# Reading the Interface: A Small Helical Binder on an Lrp/AsnC Family Regulator

What does the binder see when it settles on its target? It covers a patch where a helix and strands meet: a greasy floor, a polar rim, and one positive charge at the edge. The target is an Lrp/AsnC family transcriptional regulator from Anaeromyxobacter, a member of a family of DNA-binding proteins; the sequence used may be one domain of it.

Everything said here about structure and binding is inferred by computation, not observed in an experiment.

Target sequence: MARTPWNLDEIDLKILKFLQVNNRISNQELAGKIGLSPPACLARCRRLREQGVIKGDVSLVDPAALGYSVFVLMRIALERPREDLLAAFEKKVRDLPEVLQCWTVTGDVDFVLLVCAASIEDYQRFARTVVAAEHNIKSYASDVILSTTKSSFALPIP

Starting binder sequence: DHKFHRLMKDFMRAFNAVDGVPGGRTPENLAAFDAAAQKVEDYAAKNPQHIPDADKYVKGLKKDIAS

The predicted pose of the binder on its target:
């Protein structure tokens, strides 16, 4: 059994397994599947959220429905690796709604951004805005995502 | 499609050399970009399932580079 720092029992793991796949399951149905009364199931789910084991609840939206058809991995190399400049860039990126993810990475670049856009022209306008606002950029490269074989936030649970 | 994927990689590499590197808009890099774009478009013309992606990415970035 995988080590759990939150002292999760078998019932907790079953709850997480179901909720990672279908967050719209009713409490009554979930309780039945894991062998608890509805009040006991509700109390467990509440505790998992309060403890931060369940970090949040969101809906996954089809990007095409909102007109987002372009996804790009934007790789950015900085000229000078000063901590204050890295932190300033990170702070700016947190406020950019087009940036879905931003990672500080090892390797040949410093940051990788997952960027969404309605068109490749919109992406380029966004990328140039980022480059213009950041004087410490040595270079950047855009890798368009041609297809997505798998996209999952579900963690493996035995 | 392995061929389309490889042609798109070459195209994006040529684009990144023009646009992602300071001073990258040299006549040599622009010619390489144009050639790579043409290869994708020629392949899509013979393989119509790829026309949507060629139009989406190659046409858009050709317009962007021309401005």
């Amino acid at each position: 059994m995988a080590r759990t720092p939150w002292n999760l029992d078998e019932i907790d793991l079953k709850i997480l397994k179901f909720l990672q796949v279908n967050n719209r399951i009713s409490n009554q149905e979930l309780a039945g599947k894991i062998g608890l009364s509805p009040p006991a199931c509700l109390a467990r789910c509440r505790r998992l959220r309060e403890q931060g084991v369940i970090k949040g609840d969101v809906s996954l939206v089809d990007p095409a429905a909102l007109g987002y058809s372009v996804f790009v991995l934007m790789r950015i190399a900085l000229e000078r690796p000063r901590e204050d400049l890295l932190a300033a860039f990170e702070k700016k990126v947190r406020d950019l709604p087009e940036v879905l993810q931003c990672w500080t990475v090892t390797g040949d670049v410093d940051f990788v951004l997952l960027v969404c856009a309605a068109s490749i022209e919109d992406y380029q306008r966004f990328a140039r805005t980022v480059v213009a606002a950041e004087h410490n950029i040595k270079s950047y490269a855009s890798d368009v995502i041609l297809s997505t074989t798998k996209s999952s936030f579900a963690l493996p649970i035995p | 499609d392995h061929k389309f994927h490889r042609l798109m990689k070459d195209f994006m590499r040529a684009f990144n050399a023009v646009d992602g590197v300071p001073g990258g808009r040299t006549p040599e890099n622009l010619a390489a970009f144009d050639a790579a774009a043409q290869k994708v478009e020629d392949y899509a013309a013979k393989n119509p399932q790829h026309i949507p992606d060629a139009d989406k990415y190659v046409k858009g970035l050709k317009k962007d580079i021309a401005s």

Let us walk across the patch. The target's helix offers Ile120, Glu121, Gln124 and Arg128. Its strands offer Ser69 and Val70, then the run from Lys138 to Val144, with Leu146 in the loop beyond. On the binder, helix 1 lays Met8, Met12, Phe15 and Asn16 over this surface, a loop brings Asp19 and Gly20 to the target's Tyr140, and helix 3 adds Lys56, Tyr57, Leu61 and Asp64. The starting binder is the first best design so far.

## Step 1: p.Asn16Ser, p.Tyr57Phe and p.Asp64Leu

Problem: Asn16 hydrogen-bonds to the backbone of the target's Ser142 and packs against Ala141. Tyr57 sits on Val70, Ile120, Val144 and Leu146. Asp64 forms a salt bridge with Arg128. All three change together. Is the variant predicted to bind more tightly or more loosely than the best design so far?

Solution: Much more loosely, by prediction. The model finds no placement it can trust, so there are no new contacts to read. Leucine cannot pair with Arg128, which may contribute, but the three changes are not separated. The starting design stays.

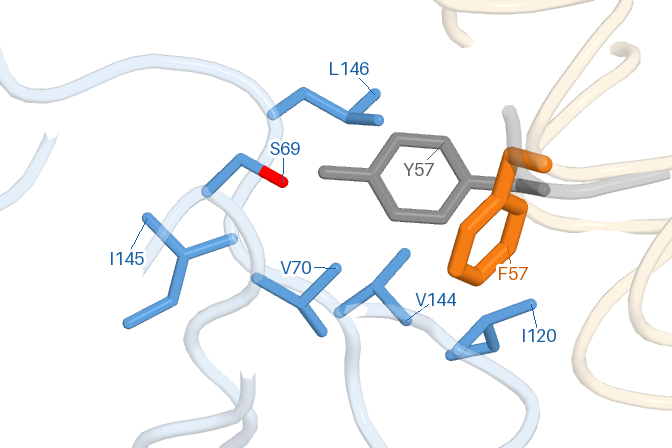
Close-up of p.Tyr57Phe laid onto the earlier design's pose, old side chain gray, new one orange, with target residues Ser69, Val70, Ile120, Val144, Ile145 and Leu146 in blue. In every panel, a dashed line is a polar contact in that particular model; the discussion ignores those that don't recur across predictions.

## Step 2: p.Lys56Arg

Problem: Lys56, on helix 3, packs on the target's Ser69 and hydrogen-bonds to its backbone. Arginine takes its place. Quick check: predicted gain, loss or wash?

Solution: A predicted wash. Arg56 gives up Ser69 and rests on neighboring Val70 instead. Both side chains are long and positively charged, which probably explains why one can stand in for the other. The change is not carried forward.

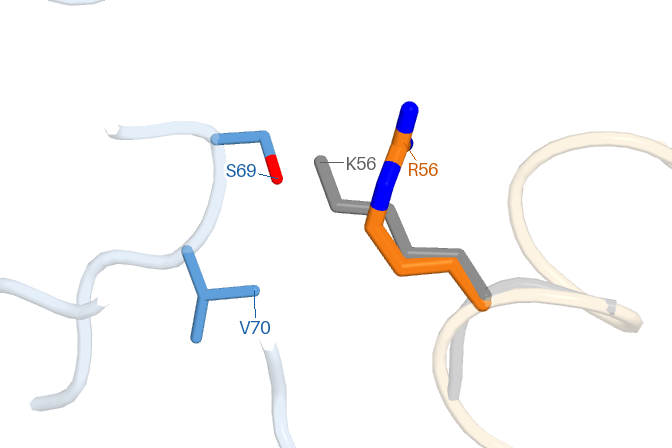
Close-up of p.Lys56Arg with target residues Ser69 and Val70.

## Step 3: p.Asp19Asn

Problem: Asp19, in the loop after helix 1, hydrogen-bonds to the target's Gln124 and Tyr140 and forms a salt bridge with Arg128. Asparagine is nearly the same size but uncharged. Should we expect the variant to bind less or more avidly?

Solution: More avidly, the prediction says. Asn19 keeps the hydrogen bonds to Gln124 and Tyr140 but loses the salt bridge. Elsewhere, Pro22 now packs on Lys138, and Asp64 gains a hydrogen bond to Gln124. A neutral amide evidently suits these polar neighbors, though the contacts don't fully explain why losing a charge pair should help. Asn19 is carried forward.

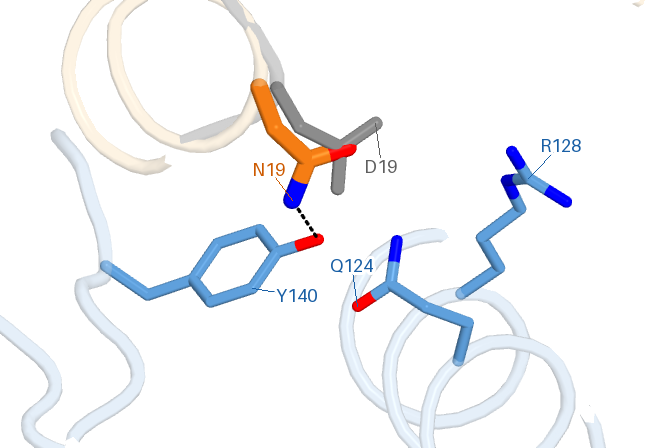
Close-up of p.Asp19Asn with target residues Gln124, Arg128 and Tyr140.

## Step 4: p.Lys56Tyr

Problem: Back to Lys56 and its hold on Ser69. Now the replacement is tyrosine, aromatic and uncharged. Is the binding predicted to be tighter or looser than that of the best design so far?

Solution: Far looser, in the model's estimate. Yet Tyr56 looks busy: it hydrogen-bonds to Ser69 and to the backbone of Ala118, and packs on Val70. The contacts do not explain the drop; the lost positive charge is one possible reason. The design with Asn19 stays.

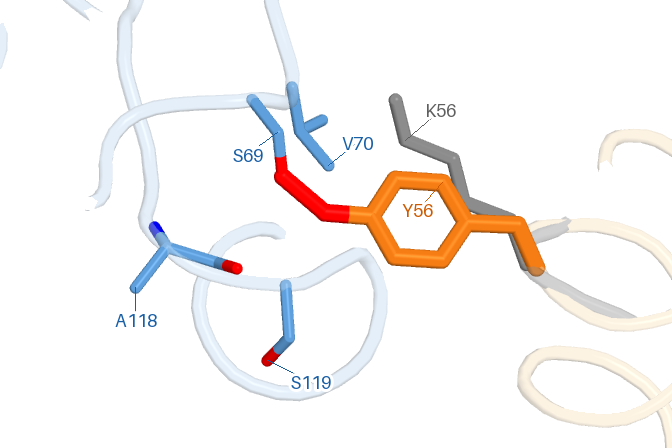
Close-up of p.Lys56Tyr with target residues Ser69, Val70, Ala118 and Ser119.

## Step 5: p.Asn16Asp, p.Asn19Ser and p.Leu61Phe

Problem: Asn16 holds Ala141 and Ser142, Asn19 holds Gln124 and Tyr140, and Leu61 packs on Ile120 and Gln124. All three change at once. Gain, loss or wash?

Solution: A large predicted loss. Asp16 still reaches the backbone of Ser142, but its negative charge now lies near the target's Asp143, a likely source of repulsion. Ser19 only grazes Tyr140. Phe61 touches more of the target than leucine did, while Tyr57 lets go of Val70. No single change can be blamed, and none is kept.

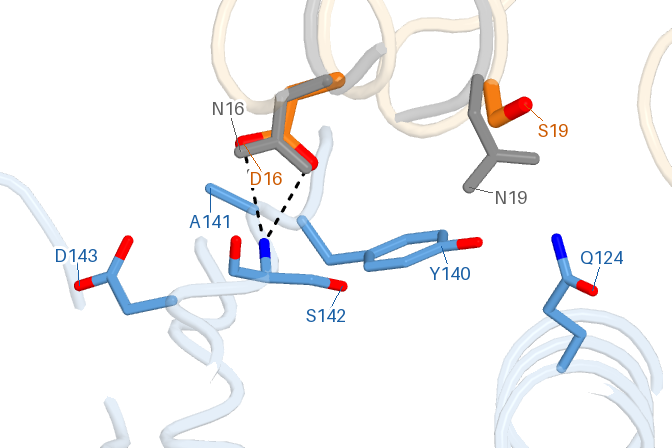
Close-up of p.Asn16Asp and p.Asn19Ser with target residues Gln124, Tyr140, Ala141, Ser142 and Asp143.

## Step 6: p.Asn19Gln

Problem: Asn19 hydrogen-bonds to the target's Gln124 and Tyr140. Glutamine carries the same amide on a longer chain. Less avid binding, or more?

Solution: Less avid, according to the prediction. Gln19 makes only light contact with Gln124, Arg128 and Tyr140, and the hydrogen bonds are gone. The extra length probably puts the amide out of place. Asn19 stays.

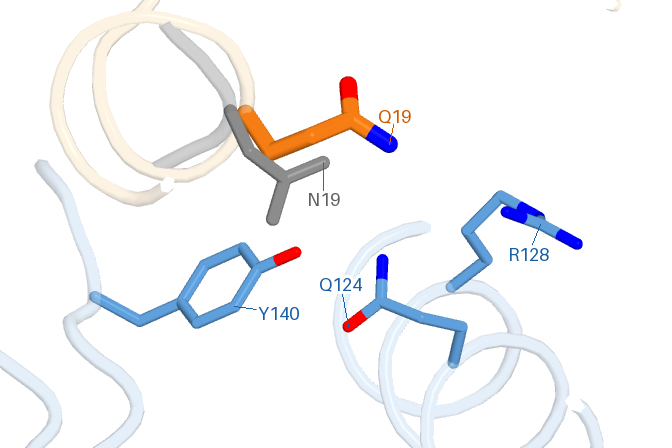
Close-up of p.Asn19Gln with target residues Gln124, Arg128 and Tyr140.

## Step 7: p.Met12Ser, p.Asn19Gly and p.Lys56Tyr

Problem: Met12, on helix 1, packs on the target's Ser142 and Val144. It changes along with Asn19 and Lys56, whose partners we know. Tighter or looser?

Solution: Much looser, as predicted, and again without a pose worth reading. p.Lys56Tyr alone was already predicted to be this damaging, so the step says little about the other two. Nothing is carried forward.

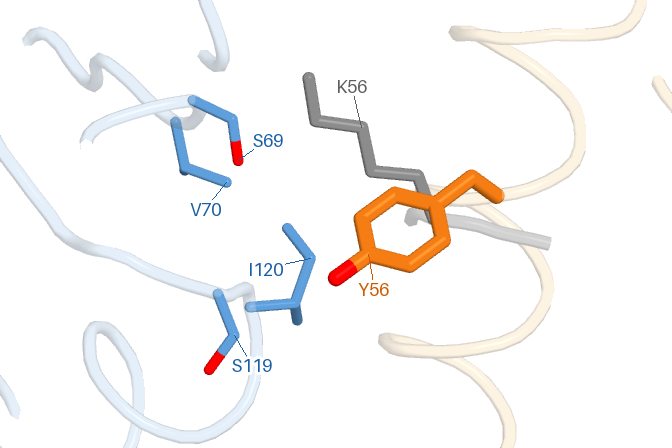
Close-up of p.Lys56Tyr with target residues Ser69, Val70, Ser119 and Ile120.

## Step 8: p.Met12Leu

Problem: Now Met12 changes alone, from one greasy side chain to another. It starts out packed on Ser142 and Val144. Gain, loss or wash?

Solution: A predicted loss. Leu12 keeps Val144 but not Ser142, and Tyr57 loses its packing on Val70. Leucine's shorter side chain may fill this spot less well. Met12 stays.

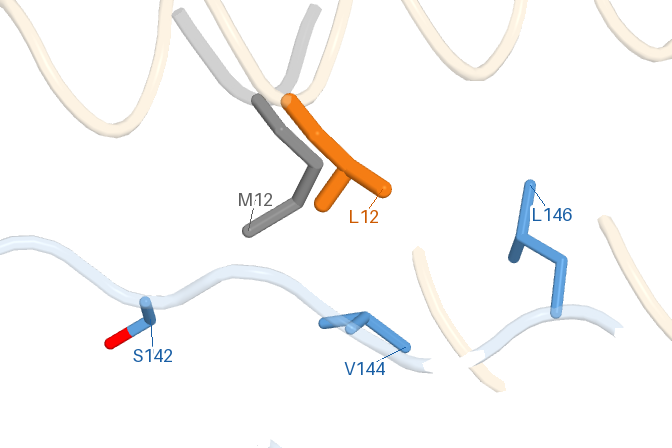
Close-up of p.Met12Leu with target residues Ser142, Val144 and Leu146.

## Step 9: p.Tyr57Arg, p.Leu61Phe and p.Asp64Phe

Problem: Three helix 3 residues change. Tyr57 covers Val70, Ile120, Val144 and Leu146; Leu61 covers Ile120 and Gln124; Asp64 holds Gln124 and Arg128. Would the variant bind less or more avidly?

Solution: Far less avidly, by prediction, with no reliable pose. A charged arginine is a poor match for Tyr57's greasy surroundings, and phenylalanine cannot replace Asp64's salt bridge. Either could matter, but they are not tested apart. The best design so far is unchanged.

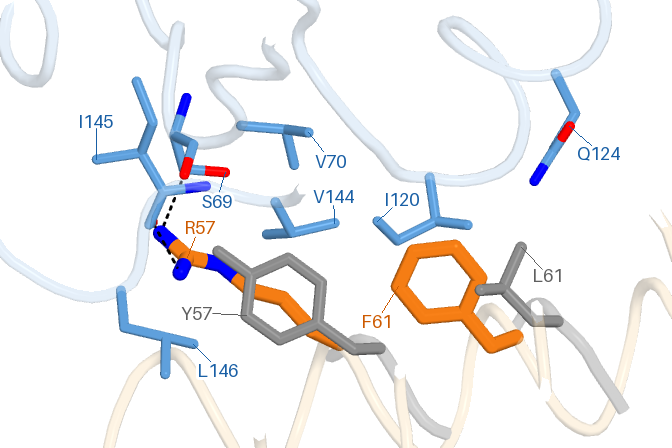
Close-up of p.Tyr57Arg and p.Leu61Phe with target residues Ser69, Val70, Ile120, Gln124, Val144, Ile145 and Leu146.

## Step 10: p.Lys56Arg, with Asn19 in place

Problem: We have met this change before, but on the starting design. With Asn19 present, Lys56 still packs on Ser69 and bonds to its backbone. Does arginine now bind more tightly or more loosely?

Solution: Neither; the prediction is about equal. As before, Arg56 trades Ser69 for Val70, and the shared positive charge is the likely reason it is tolerated. Lys56 remains.

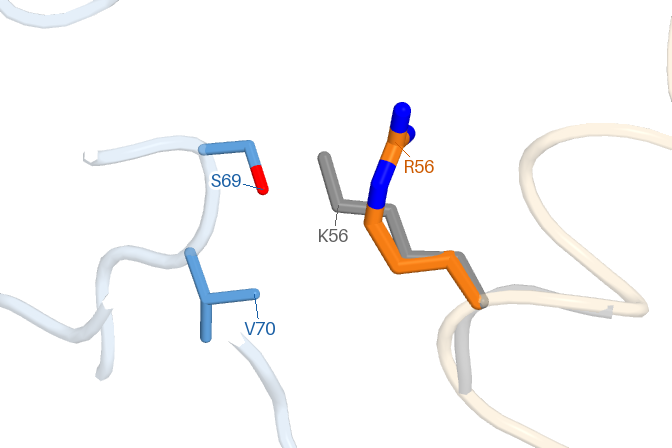
Close-up of p.Lys56Arg with target residues Ser69 and Val70.

## Step 11: p.Lys56Arg, p.Tyr57Trp and p.Leu61Met

Problem: The same arginine returns with two companions: tryptophan for Tyr57, on its greasy patch, and methionine for Leu61, on Ile120 and Gln124. Gain, loss or wash?

Solution: A large loss is predicted, with no dependable pose. Since arginine alone is tolerated, suspicion falls on Trp57, Met61 or the combination. Tryptophan's bulk may be too much here. None is kept.

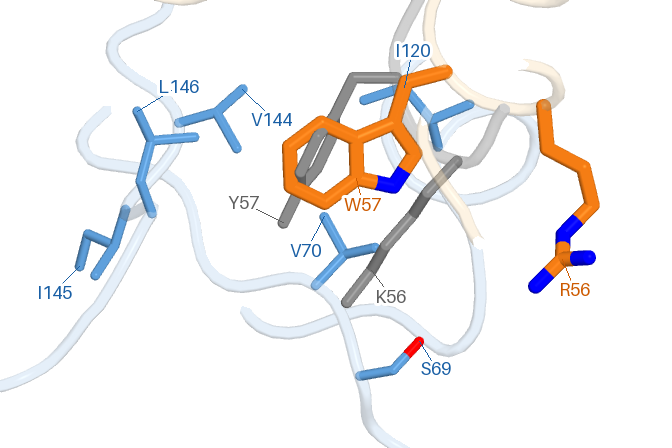
Close-up of p.Tyr57Trp and p.Lys56Arg with target residues Ser69, Val70, Ile120, Val144, Ile145 and Leu146.

## Step 12: p.Gly60Pro

Problem: Gly60, on helix 3, has only slight contact with the target's Ile120 and Glu121. Proline adds bulk, but it is often risky inside a helix. Less avid, or more?

Solution: More avid, the model predicts. Pro60 packs on both Ile120 and Glu121, while Asp64 loses its packing on Gln124. The added nonpolar surface probably helps. Pro60 joins Asn19 in the best design so far.

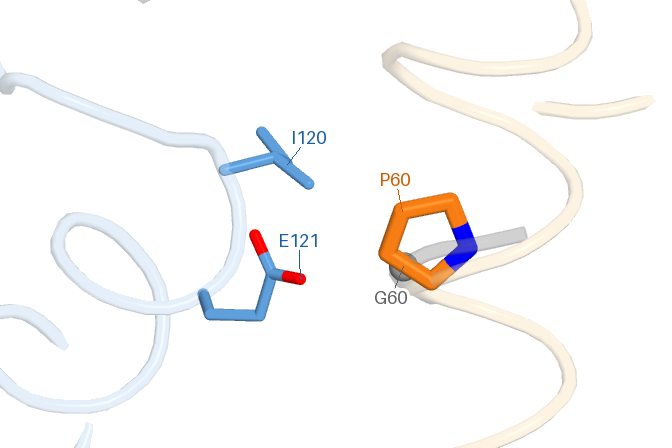
Close-up of p.Gly60Pro with target residues Ile120 and Glu121.

## Step 13: p.His5Ala, p.Lys56Leu and p.Tyr57Leu

Problem: His5 lightly touches the target's Leu146. Lys56 holds Ser69, and Tyr57 spans Val70, Ile120, Val144 and Leu146. What if all become small or greasy: tighter or looser?

Solution: Much looser, by prediction. Ala5 touches Leu146 as lightly as before, Leu56 just brushes Ile120, and Leu57 keeps only Ile120 and Val144. Leucine offers neither lysine's charge nor tyrosine's ring, a plausible but unseparated cause. The changes are dropped.

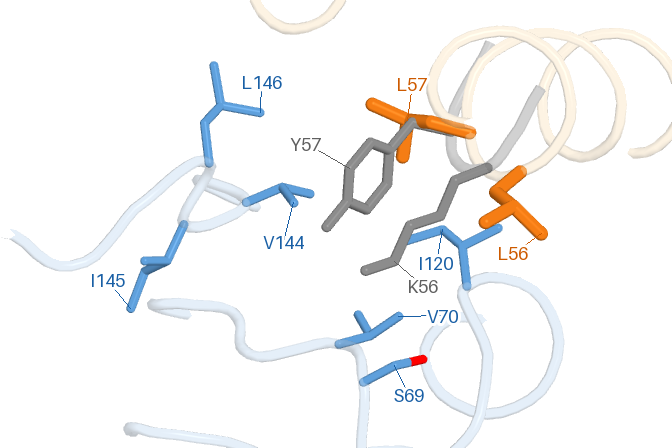
Close-up of p.Tyr57Leu and p.Lys56Leu with target residues Ser69, Val70, Ile120, Val144, Ile145 and Leu146.

## Step 14: p.Gly20Ser, p.Val21His and p.Lys56Ser

Problem: Gly20 pairs backbone to backbone with the target's Tyr140, Val21 skims Ser139, and Lys56 holds Ser69. Gain, loss or wash?

Solution: A large predicted loss. Ser20 preserves the backbone pairing, and His21 skims Lys138 and Ser139. But Ser56 is too short to replace lysine and only brushes Ile120. Phe15 loses Gln124, and Pro22 loses Lys138 and Ser139, while His5 gains Leu146. The cause may be shared, and the best design so far stands.

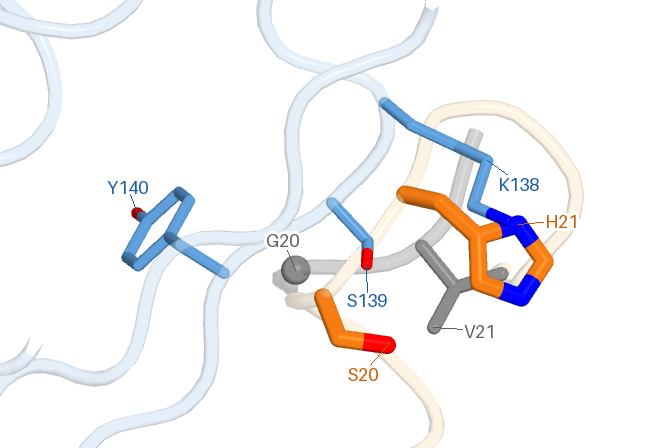
Close-up of p.Gly20Ser and p.Val21His with target residues Lys138, Ser139 and Tyr140.

## Step 15: p.Phe15Glu, p.Pro22Ser and p.Lys56Glu

Problem: Phe15 packs on the target's Gln124, Pro22 on Lys138 and Ser139, and Lys56 on Ser69. Two of the replacements are negatively charged. Less avid, or more?

Solution: Far less avid, as predicted, and no pose is secure enough to interpret. Glu56 reverses lysine's charge, which may hurt, but the three changes cannot be told apart. All are set aside.

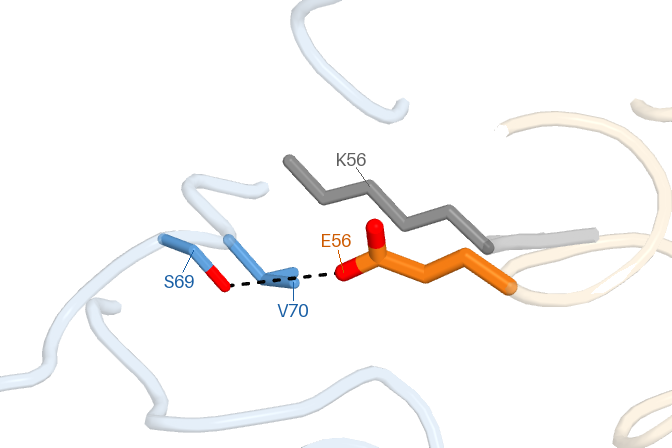
Close-up of p.Lys56Glu with target residues Ser69 and Val70.

## Step 16: p.Met12Phe

Problem: Met12 packs on Ser142 and Val144, and we have seen leucine there. Phenylalanine is larger and aromatic. Tighter or looser?

Solution: Neither; binding is predicted to be about as strong. Phe12 keeps Val144 and gives up Ser142, just as leucine did, so those contacts cannot explain the difference between them. Phenylalanine's larger greasy surface may compensate. Met12 stays for now.

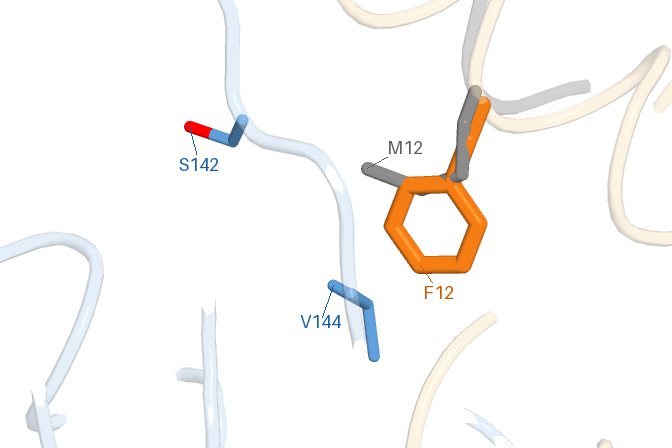
Close-up of p.Met12Phe with target residues Ser142 and Val144.

## Step 17: p.His5Glu, p.Met12Phe and p.Val18Ile

Problem: Phenylalanine returns at position 12, over Ser142 and Val144. With it, His5, lightly touching Leu146, becomes glutamate, and Val18, which has no steady contact with the target, becomes isoleucine. Gain, loss or wash?

Solution: A predicted gain. Phe12 packs on Val144, Glu5 still grazes Leu146, Ile18 remains without a steady contact, and Pro22 loses Lys138. The contacts don't account for the improvement. Phenylalanine alone was a wash, so the gain seems to need one or both companions. All three changes are carried forward.

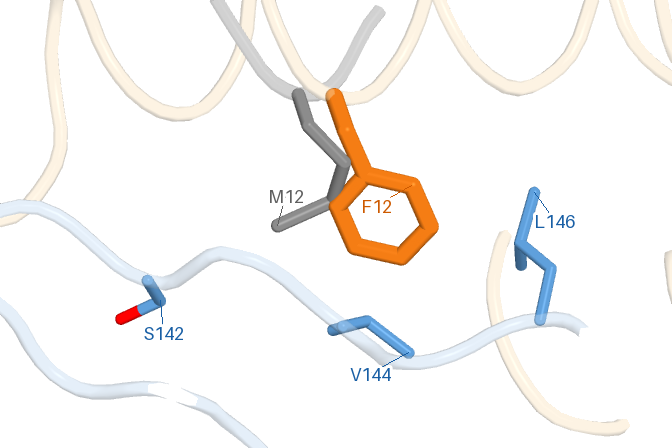
Close-up of p.Met12Phe with target residues Ser142, Val144 and Leu146.

## Step 18: p.Gly20Trp

Problem: Gly20 has no side chain, and its backbone pairs with that of the target's Tyr140. Tryptophan brings the largest side chain of all. Less avid, or more?

Solution: Far less avid, by prediction. Trp20 packs on Arg75, Tyr140 and Ala141, and its backbone bonds to Ser139. But Asn19 loses its hydrogen bonds to Gln124 and Tyr140, and Pro22 loses Ser139. The bulk probably displaces the loop. Gly20 stays.

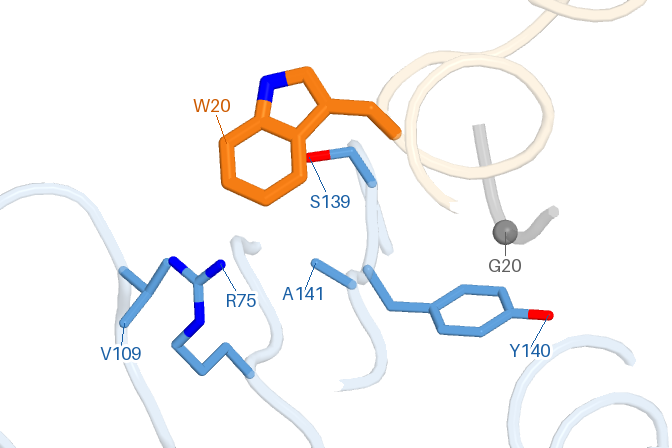
Close-up of p.Gly20Trp, the old binder laid onto the new pose, with target residues Arg75, Val109, Ser139, Tyr140 and Ala141.

## The final design

The overall best is the design from step 17. It carries p.His5Glu, p.Met12Phe, p.Val18Ile, p.Asp19Asn and p.Gly60Pro, and is predicted to bind far better than the start.

Final binder sequence: DHKFERLMKDFFRAFNAINGVPGGRTPENLAAFDAAAQKVEDYAAKNPQHIPDADKYVKPLKKDIAS

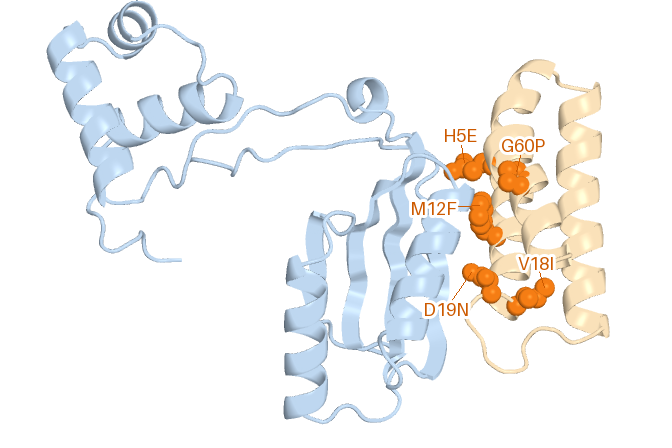
The whole final complex, target pale blue and binder pale orange, with the side chains that differ from the start as orange spheres.

## What this target wants from a binder

What do the predictions favor? Begin with the loop. Position 19 wants asparagine: aspartate and the longer glutamine both do worse in direct comparisons. Next to it, Gly20 should stay small, since tryptophan alone is costly; serine was tried only in company.

On helix 3, position 56 favors a long, positive side chain. Lysine and arginine are interchangeable, tyrosine alone is poor, and leucine, serine and glutamate appear only in failing combinations. Position 60 favors proline, which packs on Ile120 and Glu121. Tyr57 covers the greasy floor, and every set that replaced it is predicted to bind far worse. The same holds for Leu61 and for Asp64, the partner of Arg128. Keeping all three is prudent, though none was tested alone.

On helix 1, position 12 wants a sizeable greasy side chain: methionine or phenylalanine, rather than leucine. Asn16 is best kept for its bond to Ser142, and a negative charge there, close to Asp143, looks unwise. Phe15 and Pro22 also changed only in groups, so the case for them is weaker.

The broader lesson? More contacts do not guarantee better predicted binding. Tyr56 and Trp20 both find plenty to touch, and both are predicted to do badly.